# Side-chain changes in a minibinder against a YhcH/YjgK/YiaL family protein

The starting design was a 71-residue helical minibinder, set against a YhcH/YjgK/YiaL family protein from Lachnoclostridium. All structures and binding outcomes described here were computed, and none was measured.

Target sequence: MILCNESEIKKYEAMIPGLRKAFDELYAQNESEVGRYELSKGFYMIQKGTTIPINEGRFEAHERYIDVQILVHGEEIVEWASIDDLTISEPYNTEKDCKFLTGNGTAIEMKAGMIYILFPEDAHKPCCHFTAPKEYHKIVIKLPIK

Starting binder: SLMDTDEVPTPEELQAMIDELEGHRDELSDSDQRTLDYVRKSFKEGASRLYLFRKAQVLARNLAEARERRR

Predicted structure:
């Protein structure tokens, strides 16, 4: 998992093929509404919602795409673990690019202006809270691994 | 490119851009005025400065185009 402030993201562009182009296309398209939008390689989603209690969330992991998550506004807790430290509860679904896992991880407080990047080994439980619901606005970029 | 540099604008730089756009609100379309309202409100609420800067750049470009069409 990579976690950085938005001002530091360019340092990782050489490590992550297609990241710079995805940002260039995203900002040129200038979309604002919740939905799914196509990129030359992959896609992105604009998401807005309210967090759920962390004990009601599920760990998920992906195999076809790298997640680049940009917290535009609001807050969320993301619980992270290596998939090796968790138990698969729902097997990988190729159409959804998703599997679900159970176990315990590390809770990370995300604030607006943070970017985090999830590789296939990174299980995550996103959009959570400990005590009180929070609103969030985020962009999720899906970059193909191959 | 419009994403050029490693620099997210400082709060002061973004505020100055918002103030400039606000001074020309009547030259913006109704849709762009709503976007400016969103940018101002979200900036006060601590949203991503990079994201808001990109929205403001579009408004600035649209304003420049509107002025050119009136000449």
């Amino acid at each position: 998992m990579i976690l950085c402030n938005e001002s530091e993201i360019k340092k990782y562009e050489a490590m992550i093929p297609g990241l710079r182009k995805a940002f260039d296309e995203l900002y040129a398209q200038n979309e604002s509404e919740v939905g799914r939008y196509e990129l030359s390689k992959g896609f992105y989603m604009i998401q807005k919602g309210t967090t759920i209690p962390i004990n009601e969330g599920r760990f998920e992991a992906h195999e076809r795409y790298i997640d680049v998550q940009i917290l535009v506004h609001g807050e969320e807790i993301v619980e992270w673990a290596s998939i090796d430290d968790l138990t698969i509860s729902e097997p990988y679904n190729t159409e959804k690019d998703c599997k679900f896992l159970t176990g315990n991880g590390t809770a990370i407080e995300m604030k607006a202006g943070m970017i985090y990047i999830l590789f296939p080994e990174d299980a995550h439980k996103p959009c959570c809270h400990f005590t009180a619901p929070k609103e969030y606005h985020k962009i999720v970029i899906k970059l193909p691994i191959k | 490119s419009l994403m050029d540099t490693d620099e997210v604008p400082t709060p002061e730089e973004l505020q100055a851009m918002i103030d400039e756009l606000e001074g020309h609100r009547d030259e913006l379309s109704d849709s762009d005025q709503r976007t400016l309202d969103y940018v101002r409100k979200s900036f006060k609420e601590g949203a991503s400065r990079l994201y808001l800067f990109r929205k403001a750049q579009v408004l600035a470009r649209n304003l420049a185009e509107a002025r050119e069409r009136r000449r």

The binder sat mainly on its third helix and the loop before it. In that loop, Ser48 paired backbones with the target's strand residue Val72 and hydrogen-bonded to target Glu6, while Ala47 lay against target His73. Along the helix, Tyr51 covered target Val72, His137 and Ile139, Arg54 rested on target Tyr27, and Lys55 hydrogen-bonded to the target loop from Asn30 to Ser32.

Each candidate was made by changing the working design, the best binder up to that point, and was compared with it.

## Arg49→Ala and Lys55→Gly

Grafting Arg49→Ala and Lys55→Gly onto the starting design greatly loosened its predicted grip. No reliable pose emerged. Arg49 had bonded to target Glu6 through its backbone, which alanine retains. Glycine, however, removes the amine that reached the target's Asn30 loop and tends to weaken helices, making it the likelier cause.

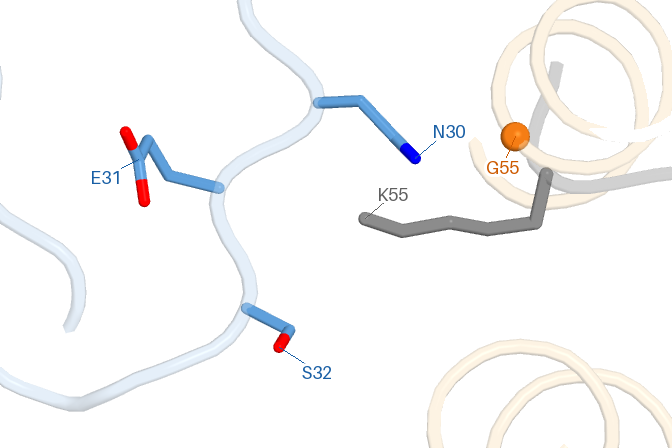
Lys55→Gly beside target Asn30, Glu31 and Ser32, with the old side chain gray, the new one orange and target residues blue. Each close-up shows one of several predicted models, with close polar atoms joined by dashes; the text follows the consensus of the predictions, so the two can differ.

## Ser42→Asn and Val58→Leu

With Ser42→Asn and Val58→Leu, the modelled interaction was severely undermined. Position 42, in the second helix, remained marginal. Leu58 lay against target Asn30 as valine had, but the binder's Lys55 lost its bonds to that residue and Tyr51 left target His137. The longer leucine may have disturbed the seating of the third helix.

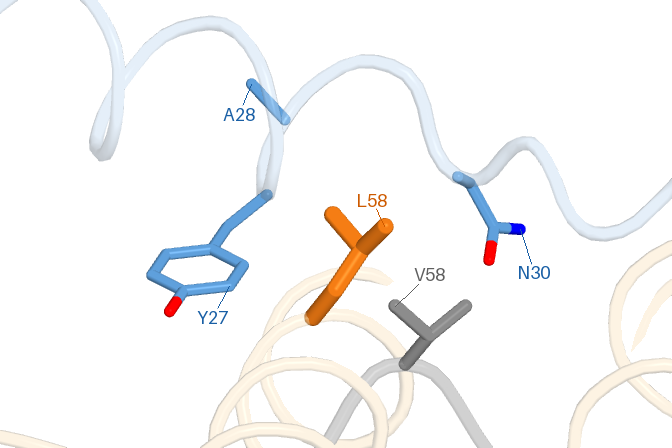
Val58→Leu with target Tyr27, Ala28 and Asn30.

## Ala47→Val and Arg54→Gln

Applied to the working design, Ala47→Val and Arg54→Gln disfavored predicted binding. Val47 stayed against target His73, though the binder's Glu45 no longer leaned on it. Gln54 kept contact with target Tyr27 and added hydrogen bonds to its backbone and to Asn30. Extra hydrogen bonds were thus no guarantee of improvement.

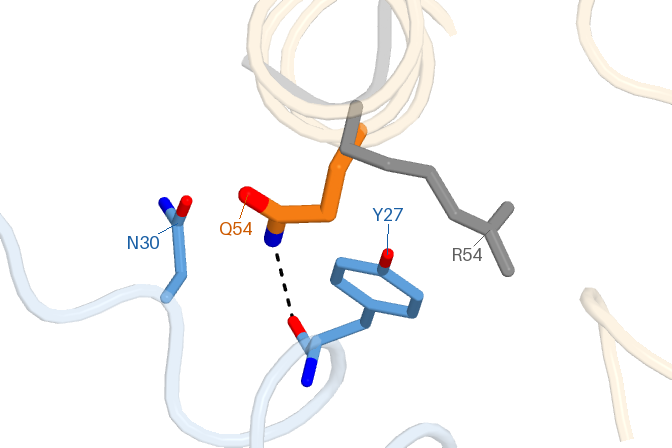
Arg54→Gln with target Tyr27 and Asn30.

## Thr5→Val and Tyr38→Phe

Computed affinity after Thr5→Val and Tyr38→Phe was reduced. Val5, in the N-terminal loop, only brushed target Arg20. In the second helix, tyrosine had grazed target Val72 and His137, and phenylalanine grazed His137 alone. Such faint contacts do not explain the loss.

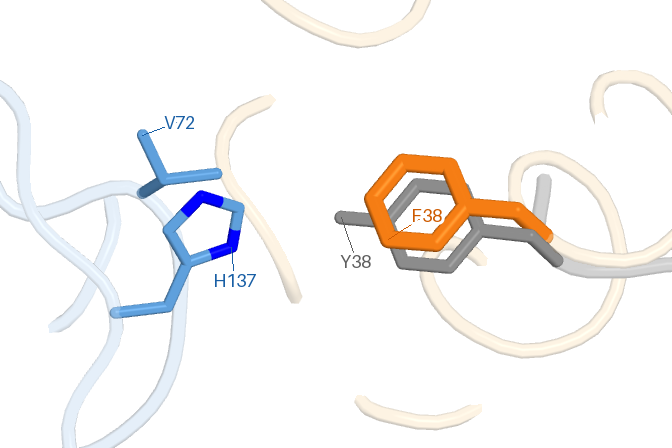
Tyr38→Phe with target Val72 and His137.

## Val8→Ile and Arg49→Gln

With Val8→Ile and Arg49→Gln engineered in, the binder was predicted to be an essentially unchanged partner. Ile8 lay on target Glu6 and Ser7 as valine had, and Gln49 kept the backbone bond to Glu6. Arginine thus seemed dispensable, which strengthens the suspicion that losing Lys55 drove the first candidate's result.

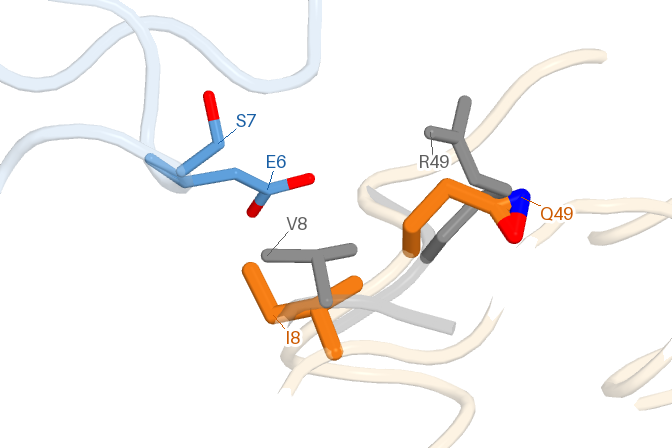
Val8→Ile and Arg49→Gln with target Glu6 and Ser7.

## Ser48→Ile and Lys55→His

Grafting Ser48→Ile and Lys55→His onto the working design sharply weakened its modelled hold. The binder found no dependable placement. Isoleucine cannot replace serine's hydroxyl and may crowd the backbone pairing with target Val72, while histidine lacks lysine's reach toward the target's Asn30 loop. Either could have been responsible.

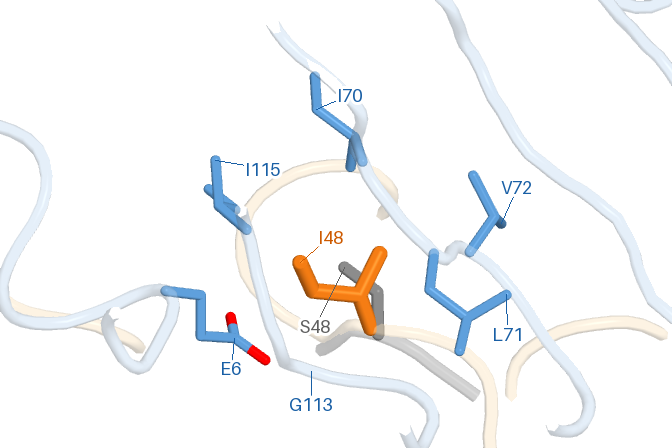
Ser48→Ile among target Glu6, Ile70, Leu71, Val72, Gly113 and Ile115.

## Met3→Gln and Leu50→Gln

Owing to Met3→Gln and Leu50→Gln, the predicted interaction was undermined. Position 3 had no lasting contact either way, and Gln50 still lay on target Glu6. The second helix gained bonds to target Asn30, but the binder lost its links from Arg49 to Glu6, Tyr51 to His137 and Lys55 to the Asn30 backbone, apparently a poor exchange.

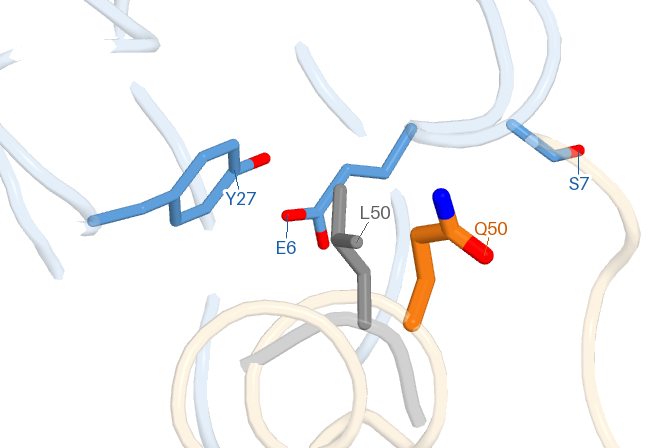
Leu50→Gln with target Glu6, Ser7 and Tyr27.

## Asp6→Val and Arg54→Lys

Applied together, Asp6→Val and Arg54→Lys were about neutral for computed binding. The binder's position 6 only skimmed target Lys10 before and after. Lys54 rested on target Tyr27 as arginine had, plausibly because both offer a long hydrocarbon stem to the ring.

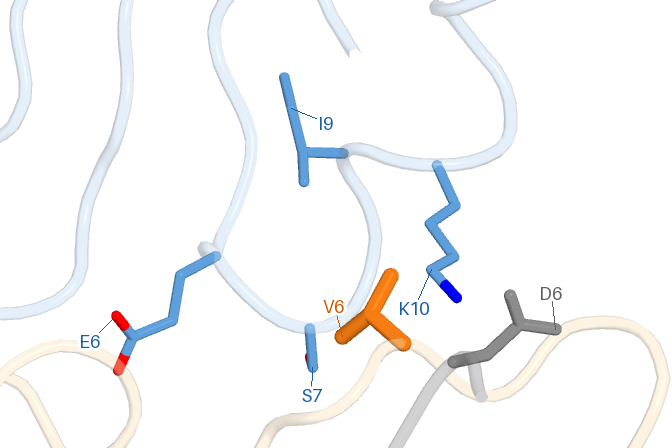
Asp6→Val with target Glu6, Ser7, Ile9 and Lys10.

## Leu50→Ala and Tyr51→Phe

Predicted affinity after Leu50→Ala and Tyr51→Phe was about the same. The pose shifted, with Ala50 still on target Glu6. Phe51 kept target Val72 and Ile139 and traded His137 for Glu6 and Tyr27, suggesting that the ring mattered more than its hydroxyl. New bonds from the second helix to target Asn30 may have offset losses such as Ser48's bond to Glu6.

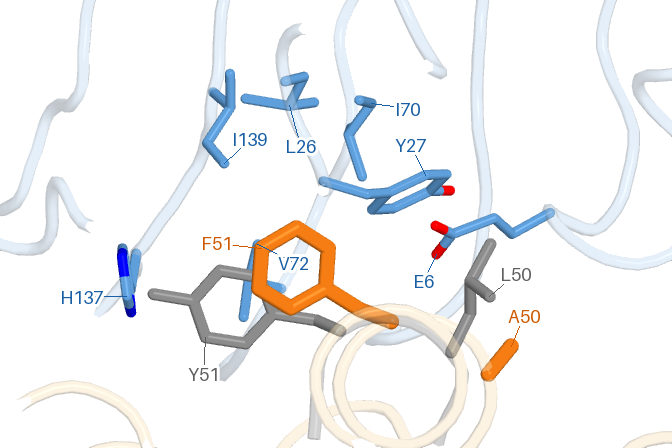
Tyr51→Phe and Leu50→Ala with target Glu6, Tyr27, Val72, His137 and Ile139.

## Ser31→Gly and Ala47→Phe

Once Ser31→Gly and Ala47→Phe were engineered in, the binder became a tighter partner in the model. Where alanine had reached only target His73, Phe47 spread across Val72, His73 and His137, a patch well suited to a flat ring.

The pose shifted and drew in the second helix. Ser31 had made no stable contact, but the Gly31 backbone bonded to target Asn30, as did Asp32 and Thr35, while the binder's Val8 left the target. Neither change can be credited alone. Both were carried forward in a new working design.

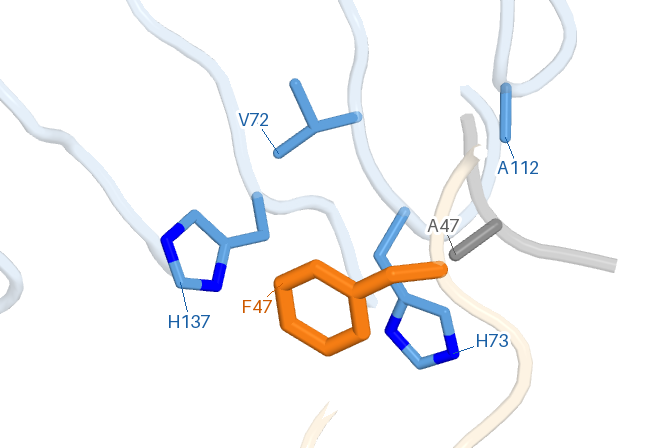
Ala47→Phe with target Val72, His73, Ala112 and His137.

## Asp32→Gln and Phe47→His

Grafting Asp32→Gln and Phe47→His onto this working design loosened its predicted grip. His47 covered the same residues as phenylalanine, with a smaller, more polar ring. Gln32 lost aspartate's hydrogen bond to target Asn30, and Gly31 lost its bond too. A new salt bridge from Arg34 to target Glu31 evidently did not compensate.

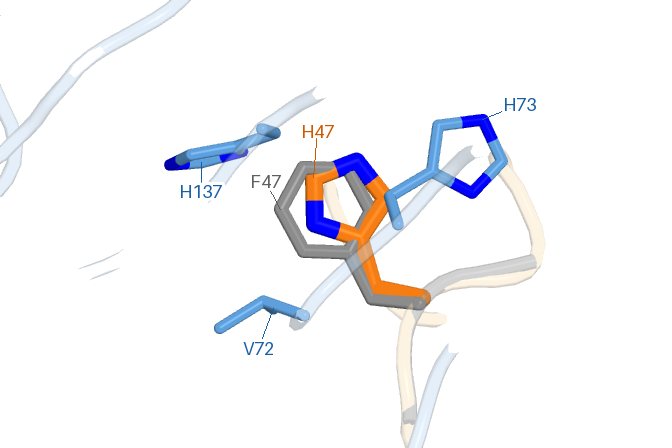
Phe47→His with target Val72, His73 and His137.

## Asp6→Tyr and Lys55→Arg

With Asp6→Tyr and Lys55→Arg, the computed interaction was badly undermined. In the working design, Asp6 now formed a salt bridge with target Lys10, and Lys55 bonded to the backbone of target Gln29. In the candidate's shifted pose, Tyr6 lay across a broad patch including target Ile9, Leu19 and Phe23. Arg55 bonded to target Asn30, and the second helix lost its bonds there, perhaps displaced by the larger side chain.

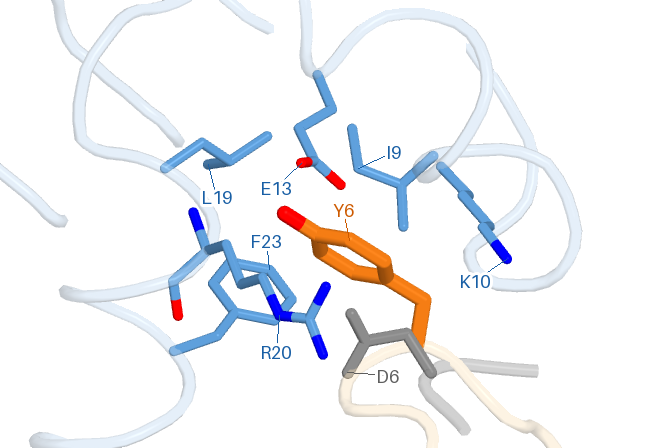
Asp6→Tyr with target Ile9, Lys10, Glu13, Leu19, Arg20 and Phe23, the old binder laid onto the new pose.

## His24→Arg and Val58→Phe

Applied to the working design, His24→Arg and Val58→Phe strongly disfavored modelled binding. Position 24, in the first helix, stayed out of the interface. Val58 had fitted against target Tyr27 and Ala28, yet the larger phenylalanine hardly met them. Like the earlier leucine, it suggested a site poorly suited to bulk.

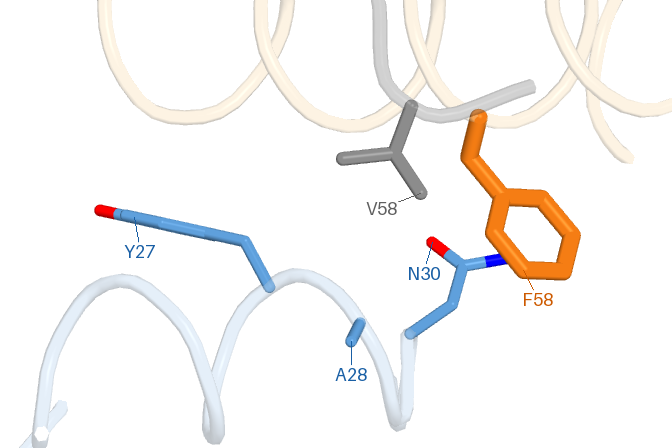
Val58→Phe with target Tyr27, Ala28 and Asn30.

## Tyr38→Phe and Asn62→Arg

Predicted affinity after Tyr38→Phe and Asn62→Arg was improved. Phe38 lay on target Ser32 just as tyrosine had. Asn62 had made no lasting contact, whereas the longer arginine reached from the third helix to bond with the backbone of target Ala28. Lys55 also settled against target Tyr27. Arginine's new bond is the more evident explanation, though it was not isolated. Both changes entered the working design.

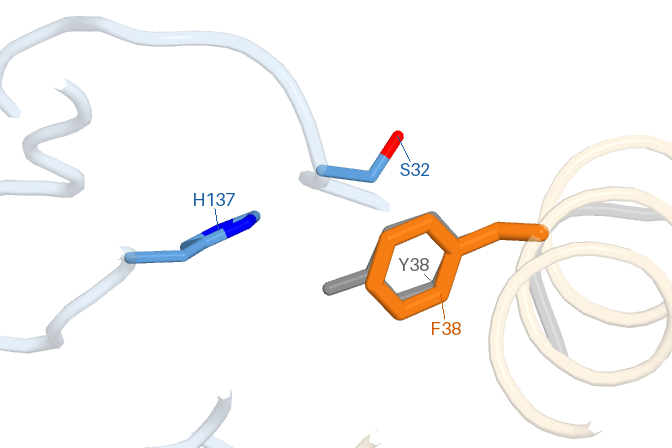
Tyr38→Phe with target Ser32 and His137.

## Leu50→Tyr and Val58→Ala

With Leu50→Tyr and Val58→Ala engineered in, the binder was expected to be a looser partner. Tyr50 kept target Glu6 and bonded to it through the backbone, but gave up Ser7. Ala58 scarcely reached target Tyr27 and Ala28, and Gly31 lost its bond to target Asn30. Alanine was probably too small to fill valine's place.

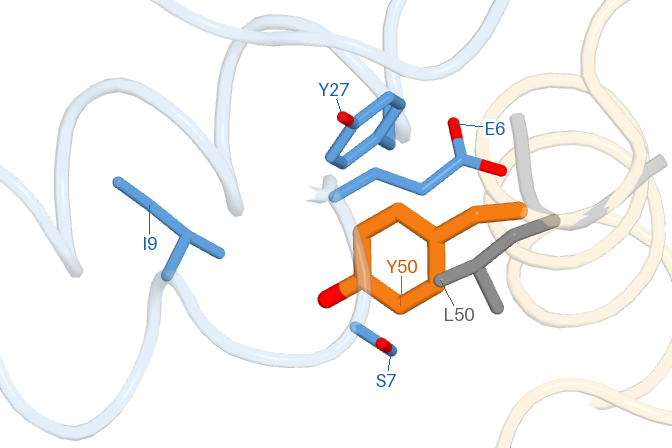
Leu50→Tyr with target Glu6, Ser7, Ile9 and Tyr27.

## Arg54→Lys and Arg62→Lys

Grafting Arg54→Lys and Arg62→Lys onto the working design weakened its computed hold. Lys54 stayed on target Tyr27 and shed arginine's close approach to the like-charged target Lys10. Lys62 lost the bond to the backbone of target Ala28, and Gly31 lost its bond to target Asn30. Since Arg54→Lys had appeared in a neutral candidate, position 62 is the likelier cause.

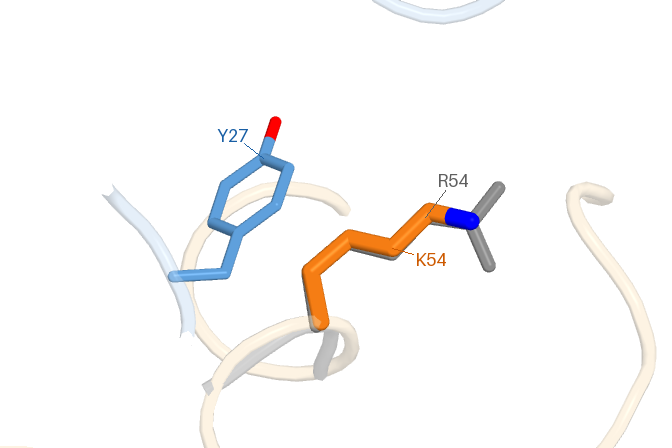
Arg54→Lys with target Tyr27.

## Asp6→Pro and Lys55→Leu

Owing to Asp6→Pro and Lys55→Leu, the predicted interaction was greatly undermined. Pro6 gave up the salt bridge to target Lys10 and made no stable contact. Leucine has no amine for the backbone of target Gln29, and it moved from target Tyr27 onto Asn30. As with Arg55, the second helix lost its bonds to that asparagine.

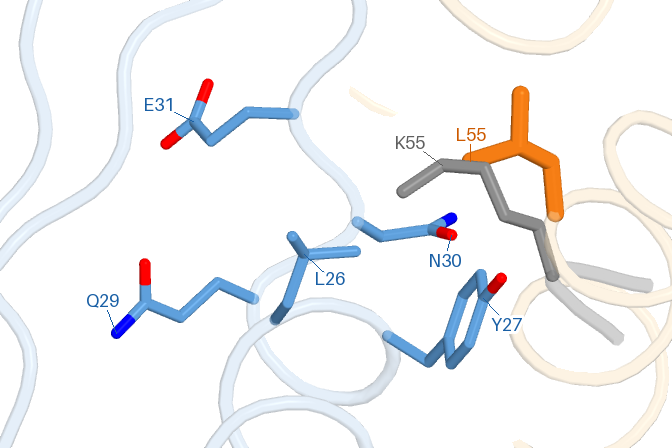
Lys55→Leu with target Leu26, Tyr27, Gln29, Asn30 and Glu31.

## Gly31→Ser and Phe47→Ala

Applied to the working design, Gly31→Ser and Phe47→Ala, which restored the original residues, disfavored predicted binding. Ser31 still bonded to target Asn30, whereas Ala47 kept target Val72 and His73 but lost His137. This points toward the ring as the main benefit of the pair, although the two again changed together.

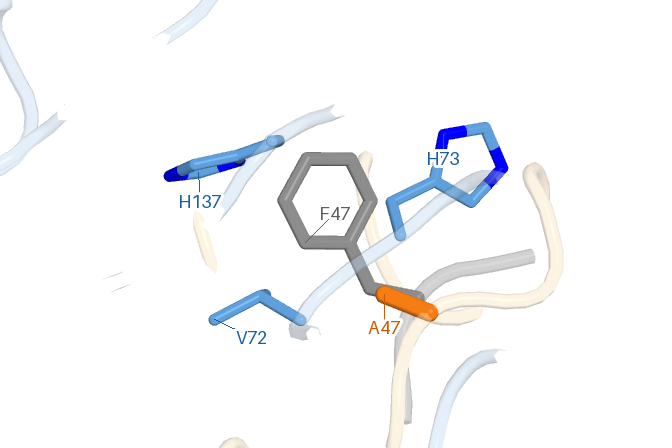
Phe47→Ala with target Val72, His73 and His137.

## Glu45→Arg and Leu50→Tyr

Modelled affinity after Glu45→Arg and Leu50→Tyr was essentially unchanged. Position 45 bonded to target His73 through its backbone, an interaction that survived the charge reversal. Tyr50 lay on target Glu6 and Ser7 as leucine had. Its tolerance here suggests that Val58→Ala caused the loss when those two were paired.

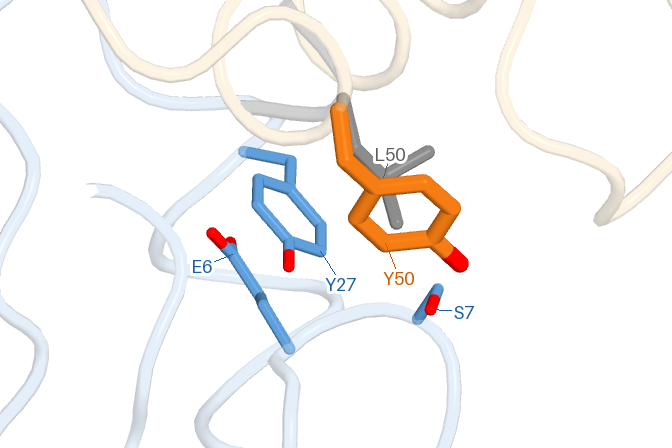
Leu50→Tyr with target Glu6, Ser7 and Tyr27.

## The final design

The best design carried Ser31→Gly, Tyr38→Phe, Ala47→Phe and Asn62→Arg. It was predicted to bind far better than the start, with a confidently modelled interface.

Final binder: SLMDTDEVPTPEELQAMIDELEGHRDELSDGDQRTLDFVRKSFKEGFSRLYLFRKAQVLARRLAEARERRR

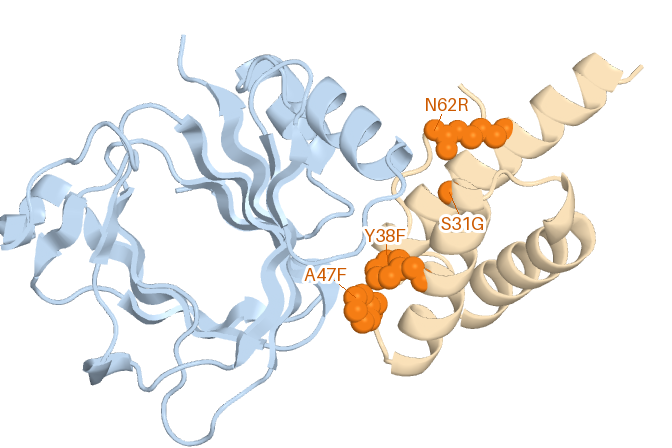
The whole final complex, with the target pale blue, the binder pale orange and side chains that differ from the start as orange spheres.

## What the target wants from a binder

Because changes came in pairs, preferences at single positions are inferences. At the target's strands, the predictions favor phenylalanine at binder position 47 over Val72, His73 and His137, a small serine at 48 pairing with Val72 and bonding to Glu6, and an aromatic ring at 51 over Val72 and Ile139.

Along target Tyr27 to Gln29, they favor a long basic side chain at binder position 54, lysine at 55, a compact valine at 58, and arginine at 62 to reach the Ala28 backbone. The binder's Gly31, Asp32 and Thr35 should hold target Asn30, with Asp6 available to pair with target Lys10. Binder positions 45 and 49, which bonded through their backbones, appear more tolerant, as does 50.

The predictions argue most strongly against replacing Lys55 or enlarging Val58, since every candidate that did either fared far worse. They also discourage shrinking Val58, adding bulk at 48, and accepting new contacts at the cost of the second helix's hydrogen bonds to target Asn30.